The target is an ATP-binding protein from Bacteria.

Target sequence: MSEAGKLYFLCGKMAAGKSTLARELAQRGAAILLVQDEWLEHLFPDDIVDVPAFAKFSARLRAALTDHICTLLSRGTSVVLDFPGNTRTQRAWFRELLKRAKADHELHFIDAPDELCKAQLRDRSRHLAVGTPWTTDAEFDAITKFFQPPTADEGFNVIRCQRAQGAGDDRREGSATRPIQNTDEPV

Starting binder, a 64-residue minibinder: MAEFFRELARLRRRGEGRDDKEIVESLLRYFGELIEYLRSQDGEGEEELREVRRLFFEVASLLF

A model of the two together, with the target as the first chain:
């Protein structure tokens, strides 16, 4: 009998690097990567232009994938979900998957300072002709107030990925960043 | 279509100076109108459309 696969999911502020990390996790864990935005674009290319449509079709997607994800995990296949994980409600769906599949998990929390996220957001759009910046700093600040970092009462195994601004990602031994705690530690 | 973008900017600015939810909702209306506009351009602006949709999905998801 093979052991169940592991489920990976992420949270982090806008432009913190969630999609890049999701791809890295899939490679390192030999896991299947599922990306919500790609599924929505393939299934509903013309339908999602307001919040009610997004809520409706994203819920349909999650409902359609739930049994399939659980089957993958139960048969020993690891899965990375590049799906929204920034609210408690969104993470409750991940909890449901884990319960059904009896799977192990990692919640990767990209803890990046606001100024780094703002800079990365500006960089994403600077070569585009339409509206730059696409999201102002004030809008970023307003958006970020809806971000709900994971809390200990949620019971997730949080892997905190701290990001530093300015110095780049130079990880000198034990000096440039705080060590990222592994497993069991509350956020 | 300078007039179109000016009207969109006006819709977006209606959220400024308001509470955080109104700011976010105004931005989402702006993104939705921009998505419709970019789709009408018959293949031009495909990269912009992809980026605006990415932003729209990320921001809208925080409201749930």
């Amino acid at each position: 009998m093979s052991e169940a696969g592991k489920l990976y999911f992420l949270c982090g502020k806008m432009a913190a690097g969630k999609s890049t990390l999701a791809r890295e996790l899939a490679q390192r864990g030999a896991a299947i990567l599922l990306v919500q935005d790609e599924w929505l674009e393939h299934l509903f290319p013309d339908d999602i232009v307001d919040v009610p449509a997004f809520a409706k079709f994203s819920a349909r997607l999650r409902a359609a994938l739930t049994d399939h994800i659980c089957t993958l995990l139960s048969r020993g296949t690891s899965v990375v979900l590049d799906f929204p994980g920034n609210t408690r409600t969104q993470r409750a769906w991940f909890r449901e998957l884990l319960k059904r599949a009896k799977a192990d998990h990692e919640l990767h929390f990209i803890d990046a300072p606001d100024e780094l996220c703002k800079a990365q957001l500006r960089d994403r759009s600077r070569h585009l002709a339409v509206g730059t910046p696409w999201t102002t700093d004030a809008e970023f600040d307003a958006i970020t107030k809806f971000f709900q970092p994971p809390t200990a009462d949620e019971g997730f195994n949080v892997i905190r990925c701290q990001r530093a601004q300015g110095a780049g990602d130079d990880r000198r031994e034990g000096s440039a960043t705080r060590p990222i705690q592994n497993t069991d530690e509350p956020v | 279509m300078a007039e179109f973008f000016r009207e969109l900017a006006r819709l977006r600015r209606r959220g400024e100076g308001r509470d955080d939810k109104e700011i976010v909702e105004s931005l989402l209306r702006y993104f939705g109108e921009l998505i419709e506009y970019l789709r009408s351009q018959d293949g031009e602006g495909e990269e912009e459309l992809r980026e605006v949709r990415r932003l729209f999905f990320e921001v809208a998801s925080l409201l749930f």

The structures and every effect on binding described here were computed by a prediction model; none was measured in a laboratory.

## E48M/E51N

Both replacements sat on the binder's helix 3. E48 packed against target L128 and W134 and hydrogen-bonded to the backbone of A129; E51 formed a salt bridge with R124 and also touched L128. Of the two, the working design and the E48M/E51N variant, the better predicted binder of the target was neither, so the working design stayed as it was. M48 kept L128 and W134 but lost the hydrogen bond, while N51 gave up the salt bridge and packed on W134. Retained packing on the target may have offset the lost polar contacts.

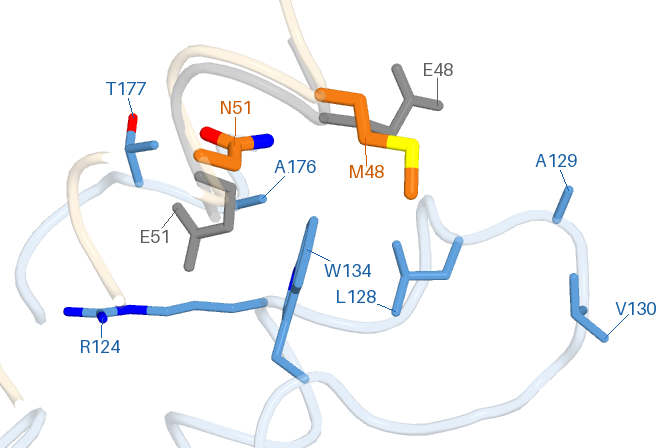
Close-up of E48M and E51N near target residues R124, L128, A129 and W134, with the old side chains gray, the new ones orange and the target's residues blue. These views use one predicted model apiece and draw its polar contacts as dashes; the text goes by what most predictions agree on, which may be fewer bonds.

## R53L/F57L

These positions are a turn apart on helix 3. R53 hydrogen-bonded to the backbone of target P45, and F57 filled a pocket formed by D37, L40, I48 and F54. Model output for R53L/F57L: impaired binding to the target. The working design was kept. L53 packed on E41 without replacing the hydrogen bond, and L57 reached only D37 and F54. The smaller, non-aromatic side chain probably filled the pocket less well, though the two replacements were not separated.

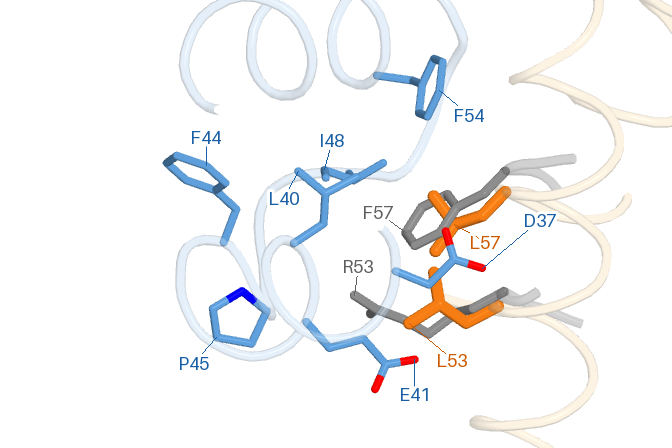
Close-up of R53L and F57L beside target residues D37, L40, E41, P45, I48 and F54.

## R39E/L63M

R39, on helix 2, formed a salt bridge with target D46. L63, near the end of helix 3, packed on F146. It was through R39E/L63M that the binder was modified, and its predicted affinity for the target held steady; neither replacement was carried forward. E39 placed a negative charge close to D46, while M63 still packed on F146. E51 gained a hydrogen bond to S125, which may have helped to balance the lost salt bridge.

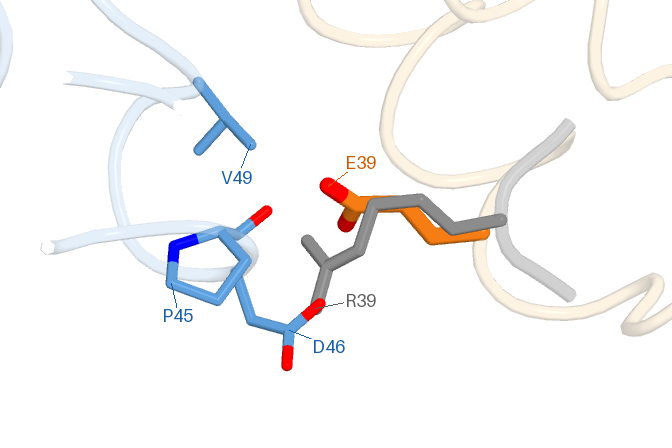
Close-up of R39E, with target residues P45, D46 and V49.

## L28Q/L34Y/F57W

On helix 2, L28 packed on target V51 and L34 on W134; on helix 3, F57 occupied its pocket of D37, L40, I48 and F54. Of the two, the working design and the L28Q/L34Y/F57W variant, the better predicted binder of the target was the working design, which stayed in place. W57 kept every pocket contact and added E41, so its contacts alone did not explain the result. Q28 still touched V51, but Y34 exchanged W134 for T132. A polar glutamine against a valine may have been a poorer match than leucine.

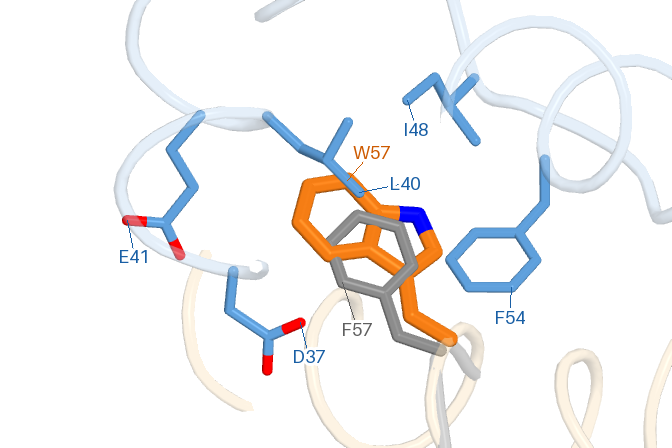
Close-up of F57W among target residues D37, L40, E41, I48 and F54.

## L28A/L38I/L62S

L28 on helix 2 packed on target V51, and L62 on helix 3 packed on N86 and F146. L38, also on helix 2, had no steady contact with the target. Model output for L28A/L38I/L62S: unaltered binding to the target. The working design remained unchanged. A28 made only a marginal approach to V51, S62 was equally loose against I143 and F146, and I38 still touched nothing. F56 gained packing on F54, but V59 and L63 lost contacts, so the contacts did not explain why the prediction held level.

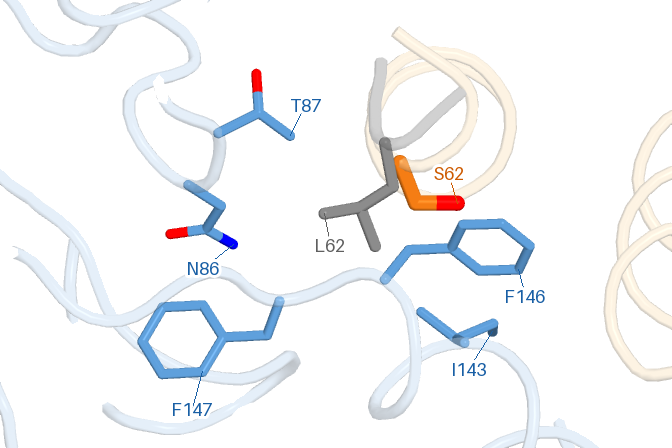
Close-up of L62S near target residues N86, T87, I143, F146 and F147.

## L27I/L34W/R53W

L27 and L34 lay on helix 2, packing on target E139 and W134 respectively. R53 on helix 3 held its hydrogen bond to the backbone of P45. It was through L27I/L34W/R53W that the binder was modified, and its predicted affinity for the target fell a long way; none of the three was kept. I27 added I143 to its contact with E139, and W34 added T132 to W134. W53 packed on I48 but lost the hydrogen bond, although R39 made one to P45 instead. Accommodating two bulky tryptophans may have carried a cost that these contacts did not show.

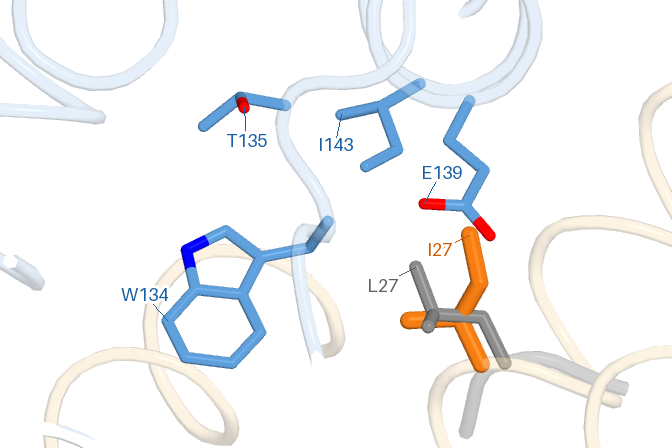
Close-up of L27I with target residues W134, T135, E139 and I143.

## R53K/F57W/A60M

All three replacements were on helix 3. R53 hydrogen-bonded to the backbone of target P45, F57 filled the D37, L40, I48 and F54 pocket, and A60 packed on F54. Of the two, the working design and the R53K/F57W/A60M variant, the better predicted binder of the target was the working design, and it was retained. Locally, contacts grew: K53 kept its hydrogen bond and added a salt bridge with E41, W57 also reached E41, and M60 spread over D50, V51 and F54. Yet on helix 2, K21 and V24 lost F146, and L28 lost V51. The added bulk on helix 3 may have disturbed the packing of helix 2.

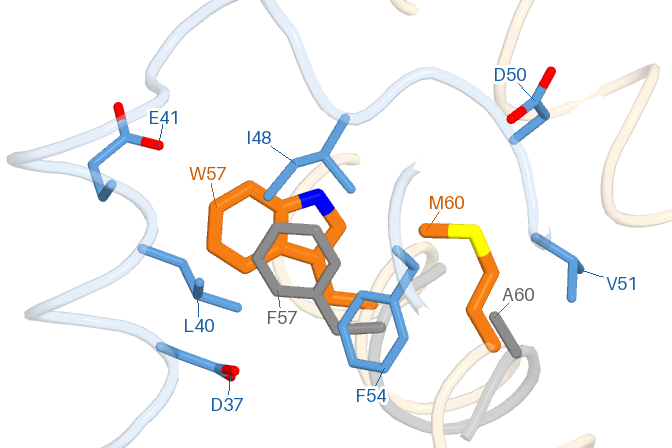
Close-up of F57W and A60M against target residues D37, L40, E41, I48, D50, V51 and F54.

## D20P/F31L

D20, at the start of helix 2, packed on target A142 and K145 and formed a salt bridge with K145. F31, farther along that helix, only grazed W134 and T135. Model output for D20P/F31L: unaltered binding to the target. The working design carried on without either replacement. P20 kept the packing but not the salt bridge, and L31 made no steady contact. Proline is often tolerated in the first turn of a helix, which may be why position 20 accepted it.

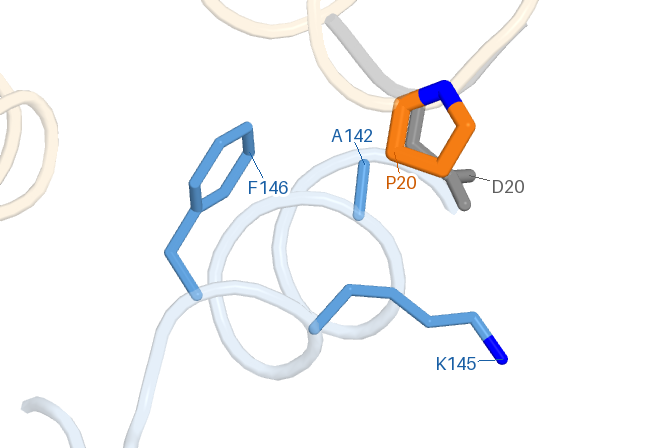
Close-up of D20P by target residues A142, K145 and F146.

## L28W/F56N

L28 on helix 2 packed on target V51. F56 on helix 3 packed on neighboring V49 and D50. It was through L28W/F56N that the binder was modified, and its predicted affinity for the target fell steeply; the working design was unchanged. W28 spread across V49, D50 and V51, while N56 made no steady contact. E36 also lost V49, and R39 no longer packed on D46. The small polar asparagine probably could not replace phenylalanine's packing, and the wider reach of W28 did not make up the difference.

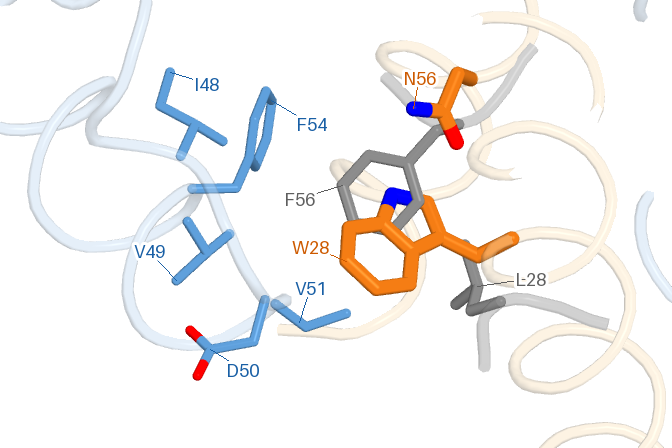
Close-up of L28W and F56N near target residues I48, V49, D50, V51 and F54.

## D19S/Y30V

D19 sat in the loop before helix 2 and Y30 on that helix. Neither had a steady contact with the target. Of the two, the working design and the D19S/Y30V variant, the better predicted binder of the target was the variant. Both replacements were carried forward. S19 and V30 still touched nothing steadily, but F5 gained packing on T132 and W134, and R12 gained a hydrogen bond to the backbone of P133. F64 lost V51. The benefit may have been indirect, but the contacts did not show how it arose or which replacement mattered.

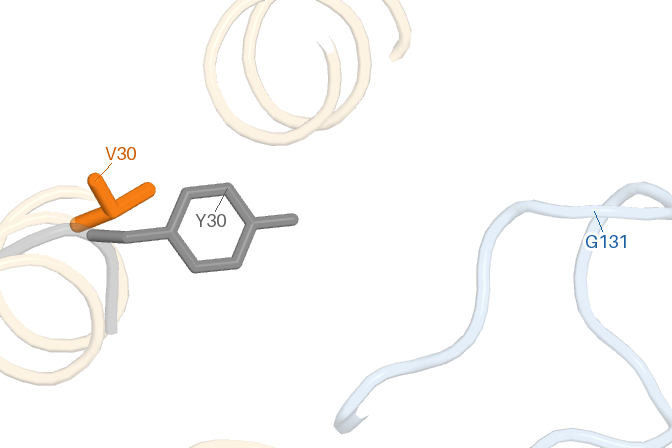
Close-up of Y30V, with target residue G131.

## L55I/F56Q/F57M

These were three consecutive positions on helix 3. L55 packed on target W134, F56 on V49, D50 and now V51, and F57 in its pocket of D37, L40, I48 and F54. Model output for L55I/F56Q/F57M: severely impaired binding to the target. The working design, with S19 and V30, was kept. I55 held W134, but Q56 barely reached I48, and M57 lost I48 while keeping the rest of the pocket. Losing two aromatic side chains at once probably weakened the packing, though their shares could not be separated.

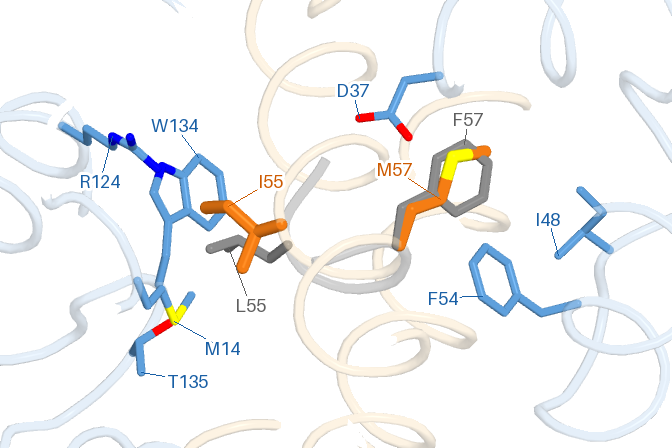
Close-up of L55I and F57M around target residues M14, D37, I48, F54, R124, W134 and T135.

## L28W/V52I/F56L

L28 on helix 2 packed on target V51. On helix 3, V52 packed on W134, and F56 covered V49, D50 and V51. It was through L28W/V52I/F56L that the binder was modified, and its predicted affinity for the target fell far; nothing was carried forward. The model did not settle on a trustworthy placement for this variant, so there were no new contacts to interpret. A bulkier residue at 28 beside a smaller one at 56 may have fitted poorly, but that remained a guess.

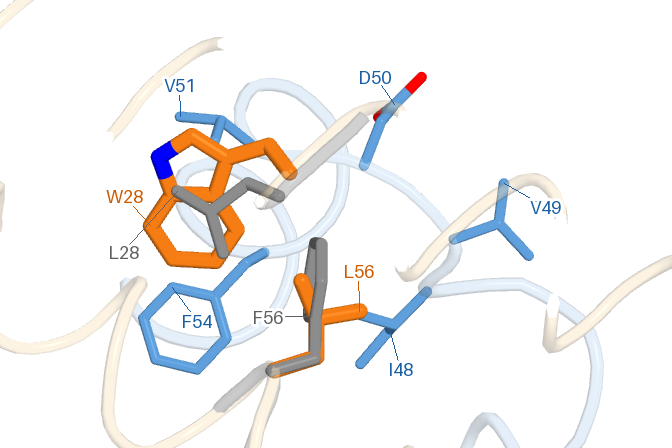
Close-up of L28W and F56L beside target residues I48, V49, D50, V51 and F54.

## L27Y/V59T/L62F

L27 on helix 2 packed on target E139. On helix 3, V59 touched M14 and I143, while L62 packed on N86, I143 and F146. Of the two, the working design and the L27Y/V59T/L62F variant, the better predicted binder of the target was the variant. All three replacements joined the working design. Y27 packed on T135 and E139 and hydrogen-bonded to T135 and the backbone of W134. F62 reached K13, M14, N86, I143, F146 and F147, whereas T59 kept only I143. The larger aromatic at 62 and the added polar contacts at 27 plausibly helped, but their effects were not isolated.

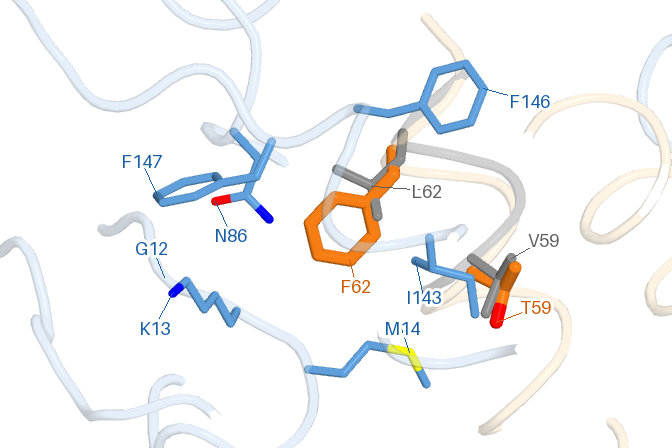
Close-up of V59T and L62F with target residues G12, K13, M14, N86, I143, F146 and F147.

## L55E/F64N

L55 on helix 3 packed on target W134, and F64, the binder's last residue, packed on V51, F54 and A55. Model output for L55E/F64N: impaired binding to the target. Neither replacement was kept. E55 retained W134 and gained a salt bridge with R124. N64 lost V51 but hydrogen-bonded to S58, and its backbone hydrogen-bonded to Q90. These polar gains apparently did not repay the lost hydrophobic packing, which included V24 on F146.

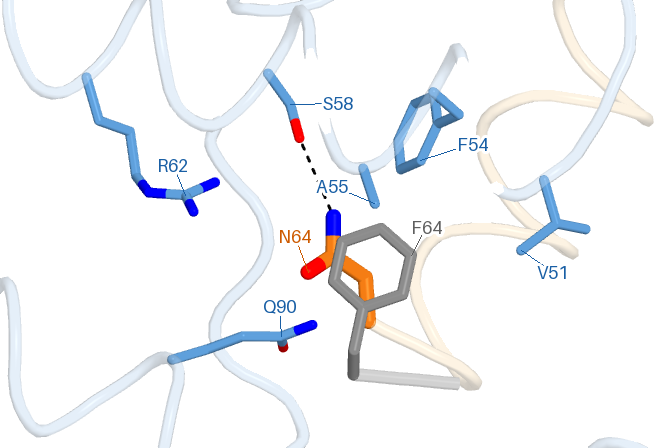
Close-up of F64N near target residues V51, F54, A55, S58 and Q90.

## Y27K/I35N

Both positions were on helix 2. Y27 packed on target T135 and E139 and hydrogen-bonded to T135 and the backbone of W134; I35 packed on V49. It was through Y27K/I35N that the binder was modified, and its predicted affinity for the target fell sharply; Y27 and I35 stayed. K27 kept all of Y27's contacts, added I143 and formed a salt bridge with E139. N35 touched nothing steadily, and R53 lost its hydrogen bond to P45. Replacing a hydrophobic residue with a polar one at 35 may have contributed, but the contacts did not fully explain so large a drop.

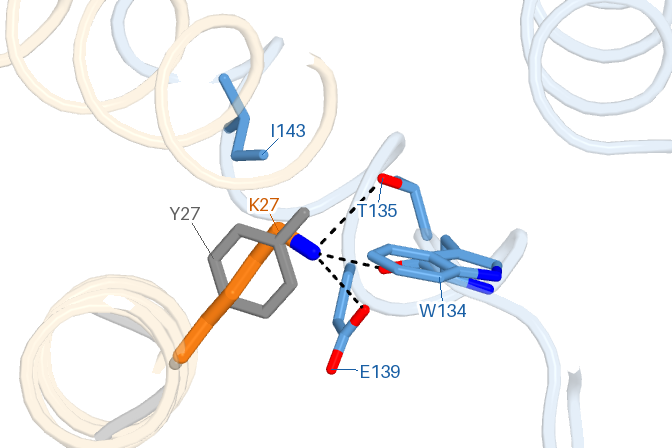
Close-up of Y27K alongside target residues W134, T135, E139 and I143.

## F5Y/K21G/V24P

F5 on helix 1 packed on target V130, T132 and W134. On helix 2, K21 packed on F146, and V24 on A142, I143 and F146. Of the two, the working design and the F5Y/K21G/V24P variant, the better predicted binder of the target was, by a wide margin, the working design, which was retained. The binder's predicted placement shifted. Y5 and G21 lost steady contact, P24 lost I143, and R12 lost hydrogen bonds to T132 and the backbones of P133 and W134. Glycine and proline can both destabilize a helix, a likely source of the disruption.

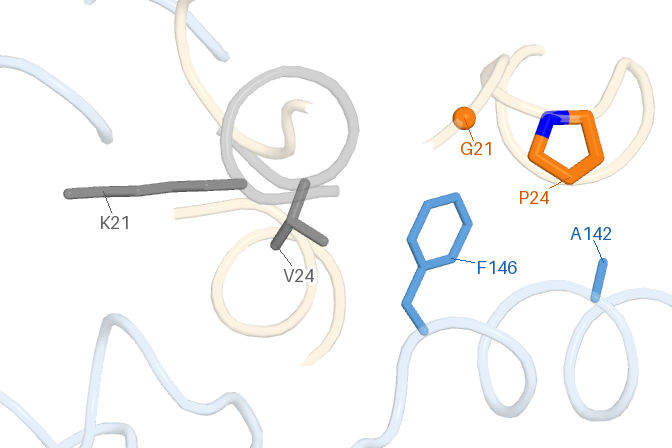
Close-up of K21G and V24P by target residues A142 and F146, with the old binder laid onto the new placement.

## F5L/K21E/F64A

F5 on helix 1 packed on target V130, T132 and W134, K21 on helix 2 packed on F146, and the terminal F64 covered V51, F54 and A55. Model output for F5L/K21E/F64A: impaired binding to the target. The working design again stood. L5 touched only P133, A64 lost V51, and E21 still packed on F146. The smaller side chains at 5 and 64 probably gave up useful hydrophobic contact, though the variant did not separate their effects.

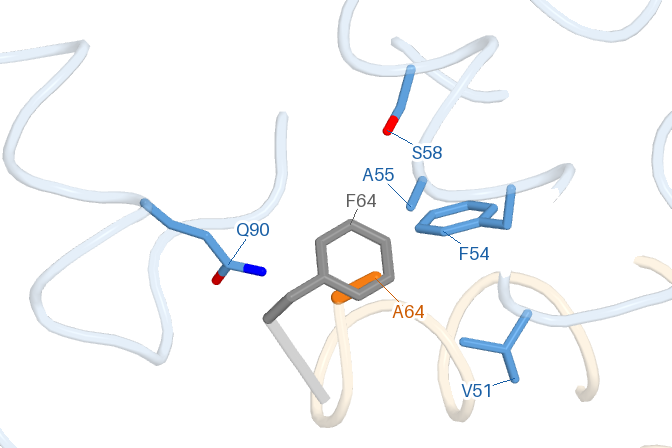
Close-up of F64A with target residues V51, F54, A55, S58 and Q90.

## The final design

The best design overall was the working design carrying D19S, L27Y, Y30V, V59T and L62F. Its binding was predicted to be far better than that of the starting binder.

Final sequence: MAEFFRELARLRRRGEGRSDKEIVESYLRVFGELIEYLRSQDGEGEEELREVRRLFFETASFLF

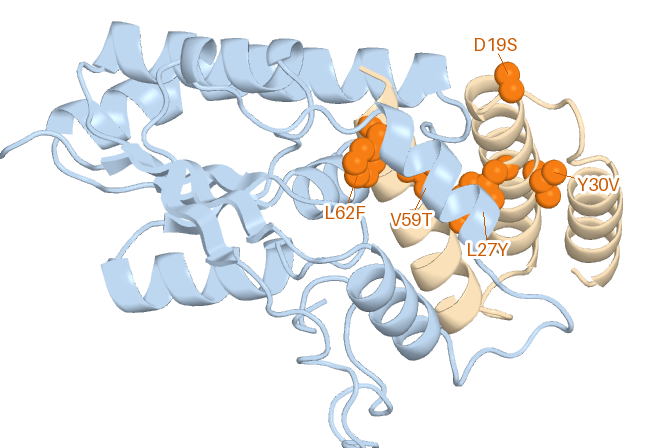
The whole final complex, with the target pale blue, the binder pale orange and the side chains that differ from the start shown as orange spheres.

## What this target wants from a binder

The predictions favored a hydrophobic, largely aromatic face on helix 3. F57 suited the pocket of D37, L40, I48 and F54; leucine, methionine and tryptophan there all appeared in weaker variants. F56 covered V49 and D50, and every variant replacing it fell far. F62 spread over I143, F146 and their neighbors within an improved combination. F5 against W134 and F64 against V51, F54 and A55 were also worth keeping. Each of these lessons came from combined replacements, so none is proven for a single position.

Polar groups were favored where they met specific partners. R53 held the backbone of P45, and all its replacements accompanied losses. R12 served the loop from T132 to W134 but was never itself replaced. Y27 worked within an improved set, while lysine, despite similar contacts, appeared in a much weaker pair.

Positions 20, 39, 48 and 51 seemed more forgiving: variants that removed their salt bridges or hydrogen bonds held level. At 28, leucine was the safer choice; alanine was tolerated in one combination, but tryptophan twice accompanied steep losses, both times with F56 also replaced.

The predictions advised against polar side chains on the hydrophobic face, extra bulk judged by contact count alone, and glycine or proline within helix 2 beyond its first turn. Positions away from the target also deserve attention, since D19S/Y30V helped without touching it.